# Side-chain changes in a minibinder against a cyclophilin-like protein

The target was a bacterial cyclophilin-like domain-containing protein.

Target sequence: MPRFFSGRLDLVALAMTAALVTPMYAQGAKAPASATPANAEPRQASYVSSRLNDKPLPVTDRASDDKGVQYVIEFDELILTILPKHEFRAALKYKQTLASKGSALGREPLQKMNVYGTWVAVGTSIRFIPDPKRGGEGLRILDGTFAGDRINVPFDYRNGSVQRRANVVLIKDDKIF

Starting binder sequence: SDPVDELAAANVSPAEAATHISALEDRISSLRKKRGSGNSENRQRQLASAQRQLRRLRRLQRAQQASGGSENSPARQQ

Predicted starting complex, target first:
Amino acid sequence: MPRFFSGRLDLVALAMTAALVTPMYAQGAKAPASATPANAEPRQASYVSSRLNDKPLPVTDRASDDKGVQYVIEFDELILTILPKHEFRAALKYKQTLASKGSALGREPLQKMNVYGTWVAVGTSIRFIPDPKRGGEGLRILDGTFAGDRINVPFDYRNGSVQRRANVVLIKDDKIF
Amino acid sequence: SDPVDELAAANVSPAEAATHISALEDRISSLRKKRGSGNSENRQRQLASAQRQLRRLRRLQRAQQASGGSENSPARQQ
């Protein structure tokens, strides 16, 4: 069911899944090819967030839950690791703290959300499919793009009824495997 | 610094503390109702954070109640 992962890839449908579910499938596939698409794959590596919504990390944001209770959220770092066998792992370091009058109430230690799964790439587009058996609640990596040492993805953050979507630029970091 | 002292410095009133306590209780209940696999690390971390923040607010609430209730008690029992 989760085919709607994001604005930047609005017209790209990955062919290997489109045969069964096509209501959002667009005819705007990559340029016509006389051959199979190039086997472009992101390099196996860890990619570390450099920008979140065009700002350097850490980024602080304010949010409210569905009852109007306010929070301060700090996004510290997202690491996306491209693994062998078309697998991935993503880890978000963050804090979410109750707030009053715009100020955090106390300090939270840095927290981490993980998501694991598989990826599929067509051209420069990449889709991340979470593994439902390995958890990953609260963090979802949406459809993105990759080129060279760079991956651009939106992600969804959910913590209770607090939700945020952000776009992140990830840069390959050879010091992180 | 003591988390209770930080909450007091933010001037959280008893009414605000009660509101936050209620919200955290509801959130903890919601997190416990979600039936994830045994591998739901993210949910466990979210639960721990909510529980930690709830404990801070309950300590503040108790301190506020103790301060309000410790004024000159009239009669002493024999």

All structures and effects on binding described here were computed, not measured in a laboratory.

## Trial 1: Q46F

Set against the parent (the best design so far, initially the starting sequence), the Q46F variant was a far weaker binder in prediction. Gln46, in the binder's third helix, had lain against target Met113 and Asn159 and hydrogen-bonded to the backbone of Arg158. With phenylalanine, the binder could not be placed reliably, perhaps because the site could not accommodate a rigid ring.

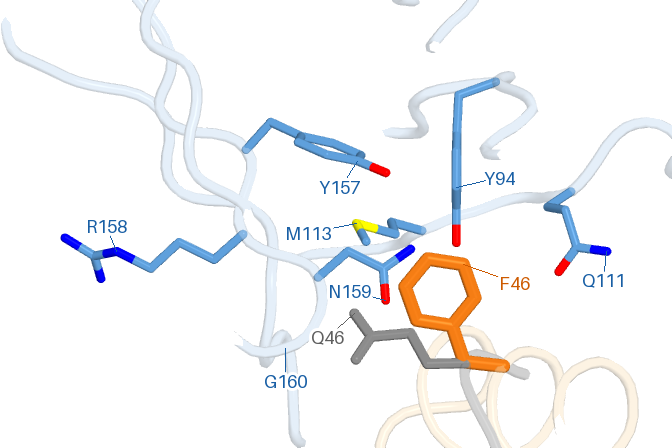
Q46F laid onto the parent's pose, with the old side chain gray, the new one orange, and target residues including Met113, Arg158 and Asn159 blue. Dashes in these pictures mark polar contacts in a single prediction; some don't hold up in repeat predictions, and the text doesn't count them.

## Trial 2: E6I and A23G

Following E6I and A23G, the target was expected to be bound much more weakly than by the parent. Binder Glu6, in the first helix, had formed a salt bridge with target Arg107, while Ala23, in the second, had touched target Val69. No dependable complex emerged. Isoleucine lacks charge and glycine tends to destabilize helices, so either change could have been responsible.

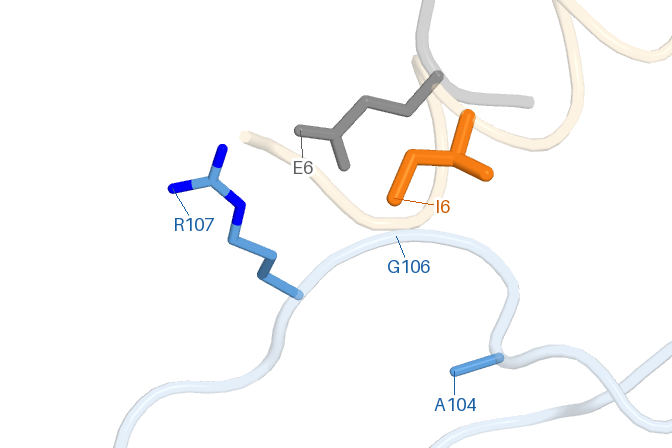
E6I overlaid on the parent's pose beside target Gly106 and Arg107.

## Trial 3: L7I and L24Q

Compared with the parent, L7I with L24Q gave far weaker predicted binding. Binder Leu7 and Leu24 had rested against target Leu105 and Leu98, respectively, and the variant's position was uncertain. A polar glutamine probably suited Leu98 poorly, although the altered branching at position 7 may also have mattered.

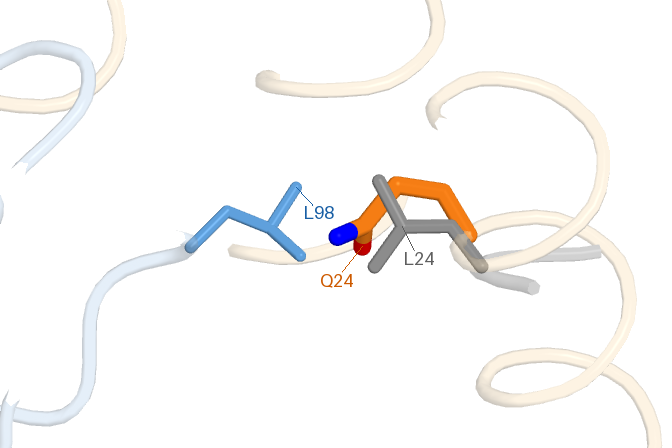
L24Q superimposed on the parent's pose near target Leu98.

## Trial 4: R52I

In this binder, R52I reduced predicted binding. Arg52, in the third helix, had paired with target Glu108 and leaned on Pro109. The variant could not be positioned with confidence, but a short, uncharged isoleucine cannot form that salt bridge, which plausibly explained the loss.

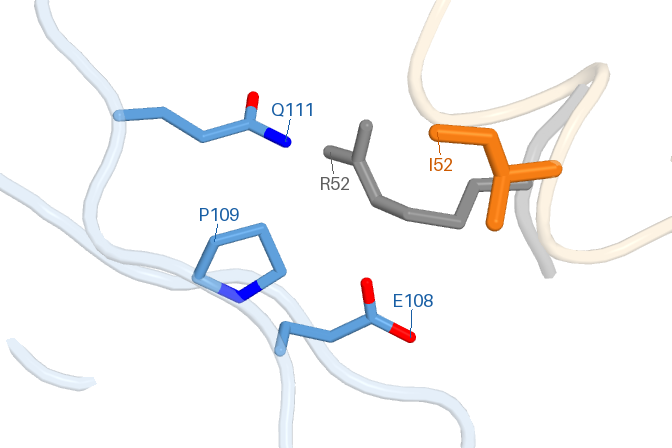
R52I with target Glu108, Pro109 and Gln111.

## Trial 5: N42Y

The computed result for N42Y was weaker binding. Binder Asn42, early in the third helix, had nestled against target Met113 and hydrogen-bonded to the backbone of Asn114 and Glu137. The variant had no well-defined binding mode. Bonds to a backbone demand precise spacing, which the much larger tyrosine was unlikely to preserve.

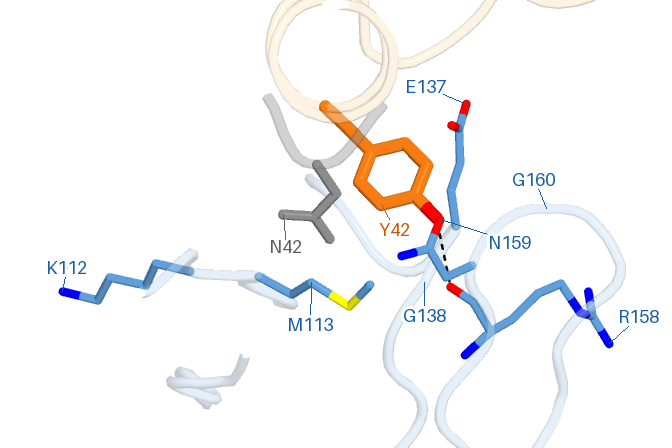
N42Y among target residues including Met113 and Glu137.

## Trial 6: T19H

The T19H variant, set against the parent, was predicted to be a stronger binder. Thr19, in the second helix, had made no consistent contact with the target, whereas His19 hydrogen-bonded to the backbone of target Lys67. Histidine's longer reach apparently closed a gap that threonine could not. The backbone of binder Asn11 also gained a hydrogen bond to target Lys101. This variant became the parent.

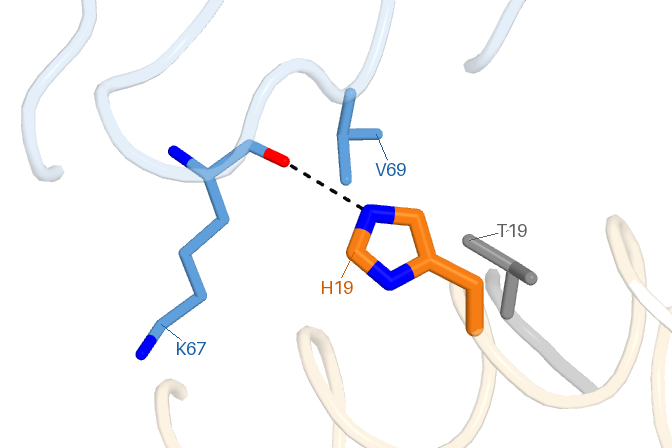
T19H beside target Lys67 and Val69.

## Trial 7: N39S

After N39S, the target was predicted to be held far less well than by the parent. Binder Asn39, in the loop before the third helix, had hydrogen-bonded to the backbone of target Asn114. The variant yielded no trustworthy arrangement of the two chains. Serine is also polar but may have been too short to substitute.

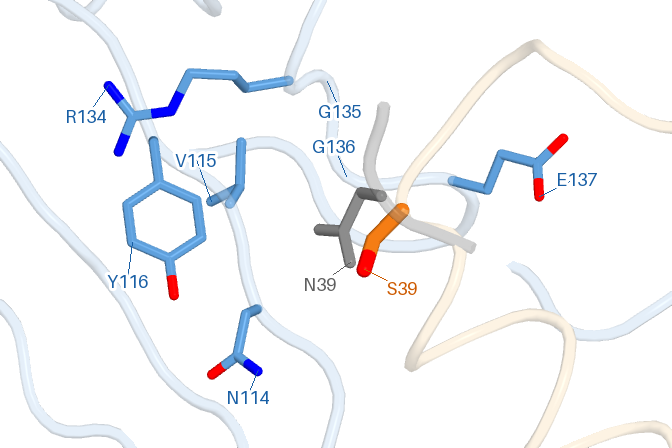
N39S laid onto the parent's pose near target Asn114, Gly135 and Glu137.

## Trial 8: R45N and S49L

Relative to the parent, R45N with S49L came out weaker in predicted binding. Binder Arg45 had lain along target Lys112, and Asn45 bonded to that residue's backbone instead. Binder Ser49 had hydrogen-bonded to target Glu108 and Gln111, whereas Leu49 merely pressed against Glu108. Nearby, binder Gln53 lost its contacts with target Thr97, Glu108 and the Leu98 backbone. The bulkier leucine may have disturbed this polar cluster, but the trial did not separate the two changes.

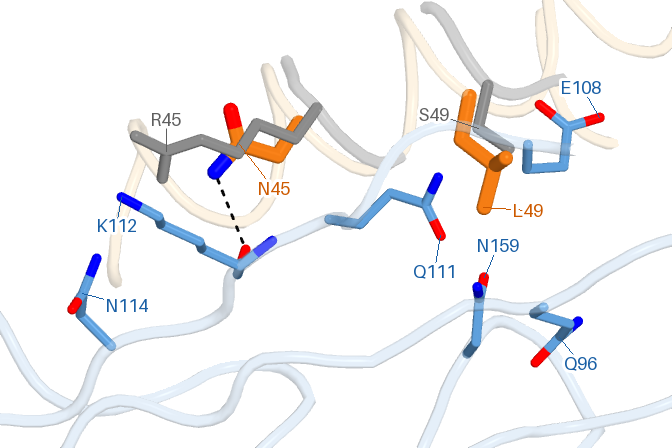
R45N and S49L with target residues including Glu108, Gln111 and Lys112.

## Trial 9: N39T

N39T sharply reduced modelled binding. Binder Thr39 lost the asparagine's bond to the target Asn114 backbone and found no lasting replacement. The binder shifted, and its Gln53 no longer rested on target Leu98, while its Arg56 lost a bond to the target Arg107 backbone. Together with N39S, this suggested that a short hydroxyl side chain could not stand in for the amide.

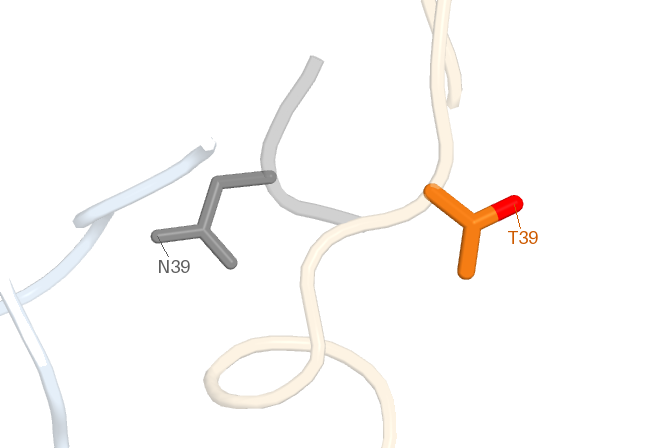
N39T with the parent laid onto the new pose and no target residue close enough to draw.

## Trial 10: Q46M

Tighter binding was computed for Q46M. In the parent, binder Gln46 touched only target Asn159, while Met46 reached Met113 and Glu137 as well. Phenylalanine had fared badly here in the starting design, so hydrophobicity alone seemed insufficient. Methionine's slender, flexible chain could probably follow a surface that a ring could not. The new parent carried T19H and Q46M.

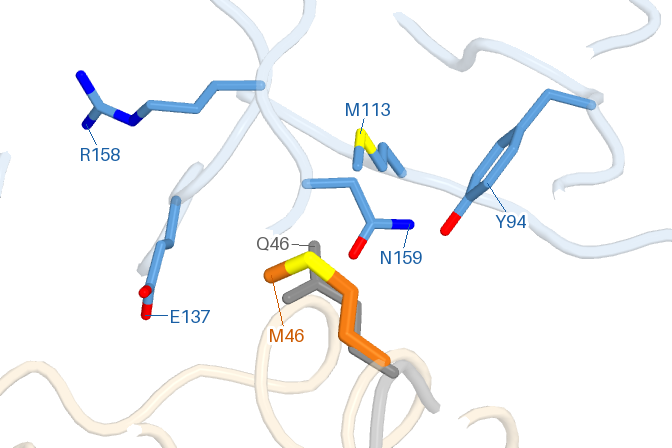
Q46M among target residues including Met113, Glu137 and Asn159.

## Trial 11: E41Q and Q53K

The variant with E41Q and Q53K was predicted to be a much weaker binder than the parent. Binder Glu41 had only grazed target Asn114. Binder Gln53, by contrast, had hydrogen-bonded to the backbone of target Gln96 and Leu98 while fitting against Thr97 and Glu108. The variant's placement was unresolved. Q53K seemed the likelier cause, since lysine cannot accept hydrogen bonds as glutamine does, but it was not tested alone.

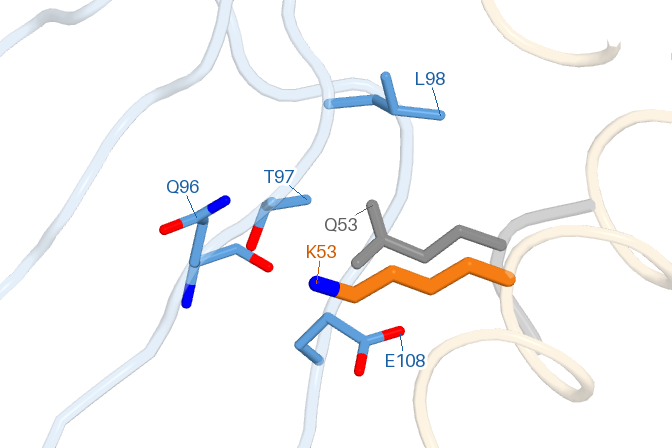
Q53K overlaid on the parent's pose beside target Gln96, Thr97, Leu98 and Glu108.

## Trial 12: S49L

Following S49L alone, the target was expected to be bound far more weakly. The change removed the hydroxyl through which binder Ser49 bonded to target Glu108, and no reliable complex was obtained. Both leucine variants thus pointed to a need for a small polar residue. The milder loss in trial 8 could not be credited to R45N, because the parents also differed.

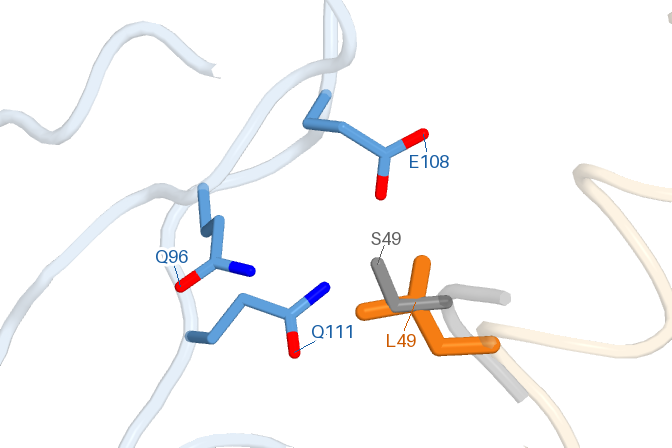
S49L superimposed on the parent's pose near target Gln96, Glu108 and Gln111.

## Trial 13: Q53R

Against the parent, Q53R was far weaker in predicted binding. It removed the binder amide that had engaged the backbone of target Gln96 and Leu98, leaving the binding mode uncertain. Arginine, like lysine, donates hydrogen bonds without accepting them. Matching the target strand apparently mattered more than placing a positive charge near Glu108.

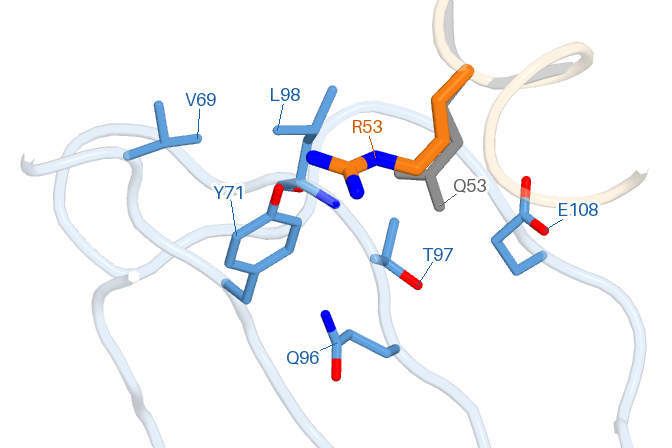
Q53R laid onto the parent's pose near target Gln96, Leu98 and Glu108.

## Trial 14: R27K and L57M

Together, R27K and L57M boosted predicted binding. Binder Lys27, in the second helix, kept arginine's hydrogen bond to target Asn159 and additionally touched Gly160. Binder Met57, in the third helix, sat against target Leu98 as leucine had. Binder His19 and Ala23 also gained contact with target Val69, suggesting that the second helix had settled closer. Neither change was isolated, and both were carried forward.

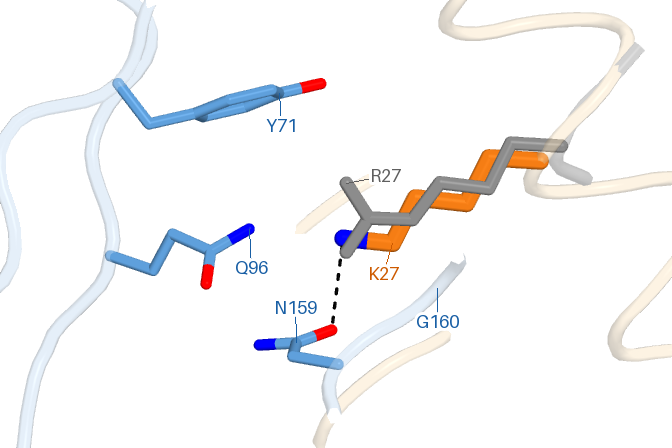
R27K with target Tyr71, Gln96, Asn159 and Gly160.

## Trial 15: R56H

Much weaker binding was computed for R56H. Binder Arg56 had gripped a target loop, bonding to the backbone of Leu105 and Arg107, touching Gly106 and forming a salt bridge with Glu108. The variant had no convincing bound position. Histidine, shorter and mostly neutral, presumably could neither span the loop nor complement its acidic residue.

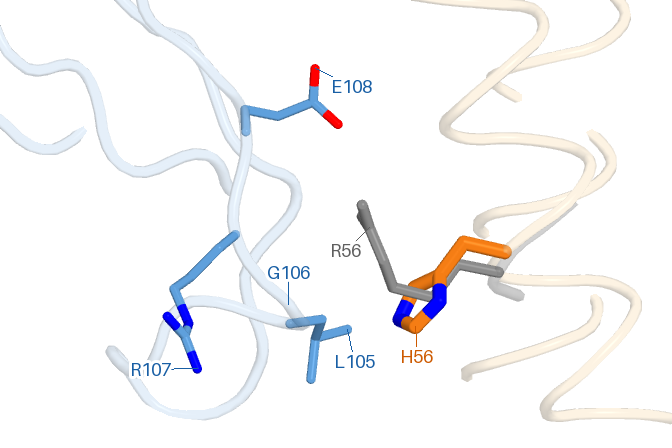
R56H overlaid on the parent's pose beside target Leu105, Gly106, Arg107 and Glu108.

## The design with T19H, R27K, Q46M and L57M

The best design came from trial 14 and was predicted to bind far better than the starting sequence, with a confidently modelled interface.

Final binder sequence: SDPVDELAAANVSPAEAAHHISALEDKISSLRKKRGSGNSENRQRMLASAQRQLRRMRRLQRAQQASGGSENSPARQQ

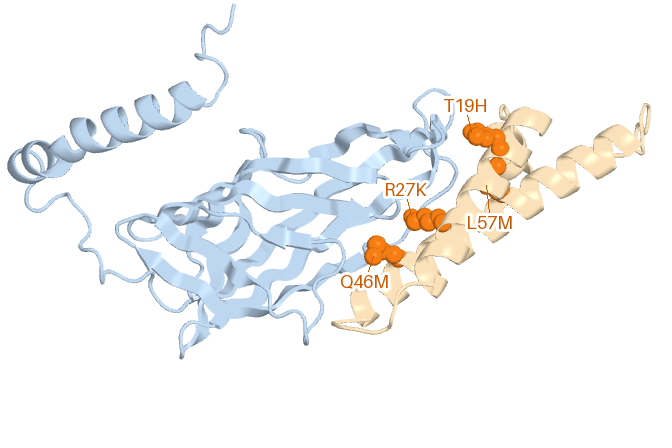
The final complex, with the target pale blue, the binder pale orange and the changed side chains as orange spheres.

## What the predictions favored

Along the binder's third helix, the predictions favored closely matched polar groups: amides at 42 and 53 for the target's backbone, and a small hydroxyl at 49 with arginines at 52 and 56 around target Glu108. Position 46 did best with flexible methionine. Loop position 39 did best with asparagine, although in the final complex it lay against target Gly135 instead of bonding to Asn114.

In the second helix, histidine at 19 was favored, reaching the backbone of target Lys67. Binder Ala23, Leu24 and Met57 covered the target's nonpolar Val69 and Leu98, and binder Lys27 engaged target Asn159, but these positions were tested only in paired changes.

The predictions argued against aromatic rings at 42 and 46, short hydroxyl side chains at 39, leucine at 49, positive charge at 53, and shorter, uncharged replacements for the arginines at 52 and 56.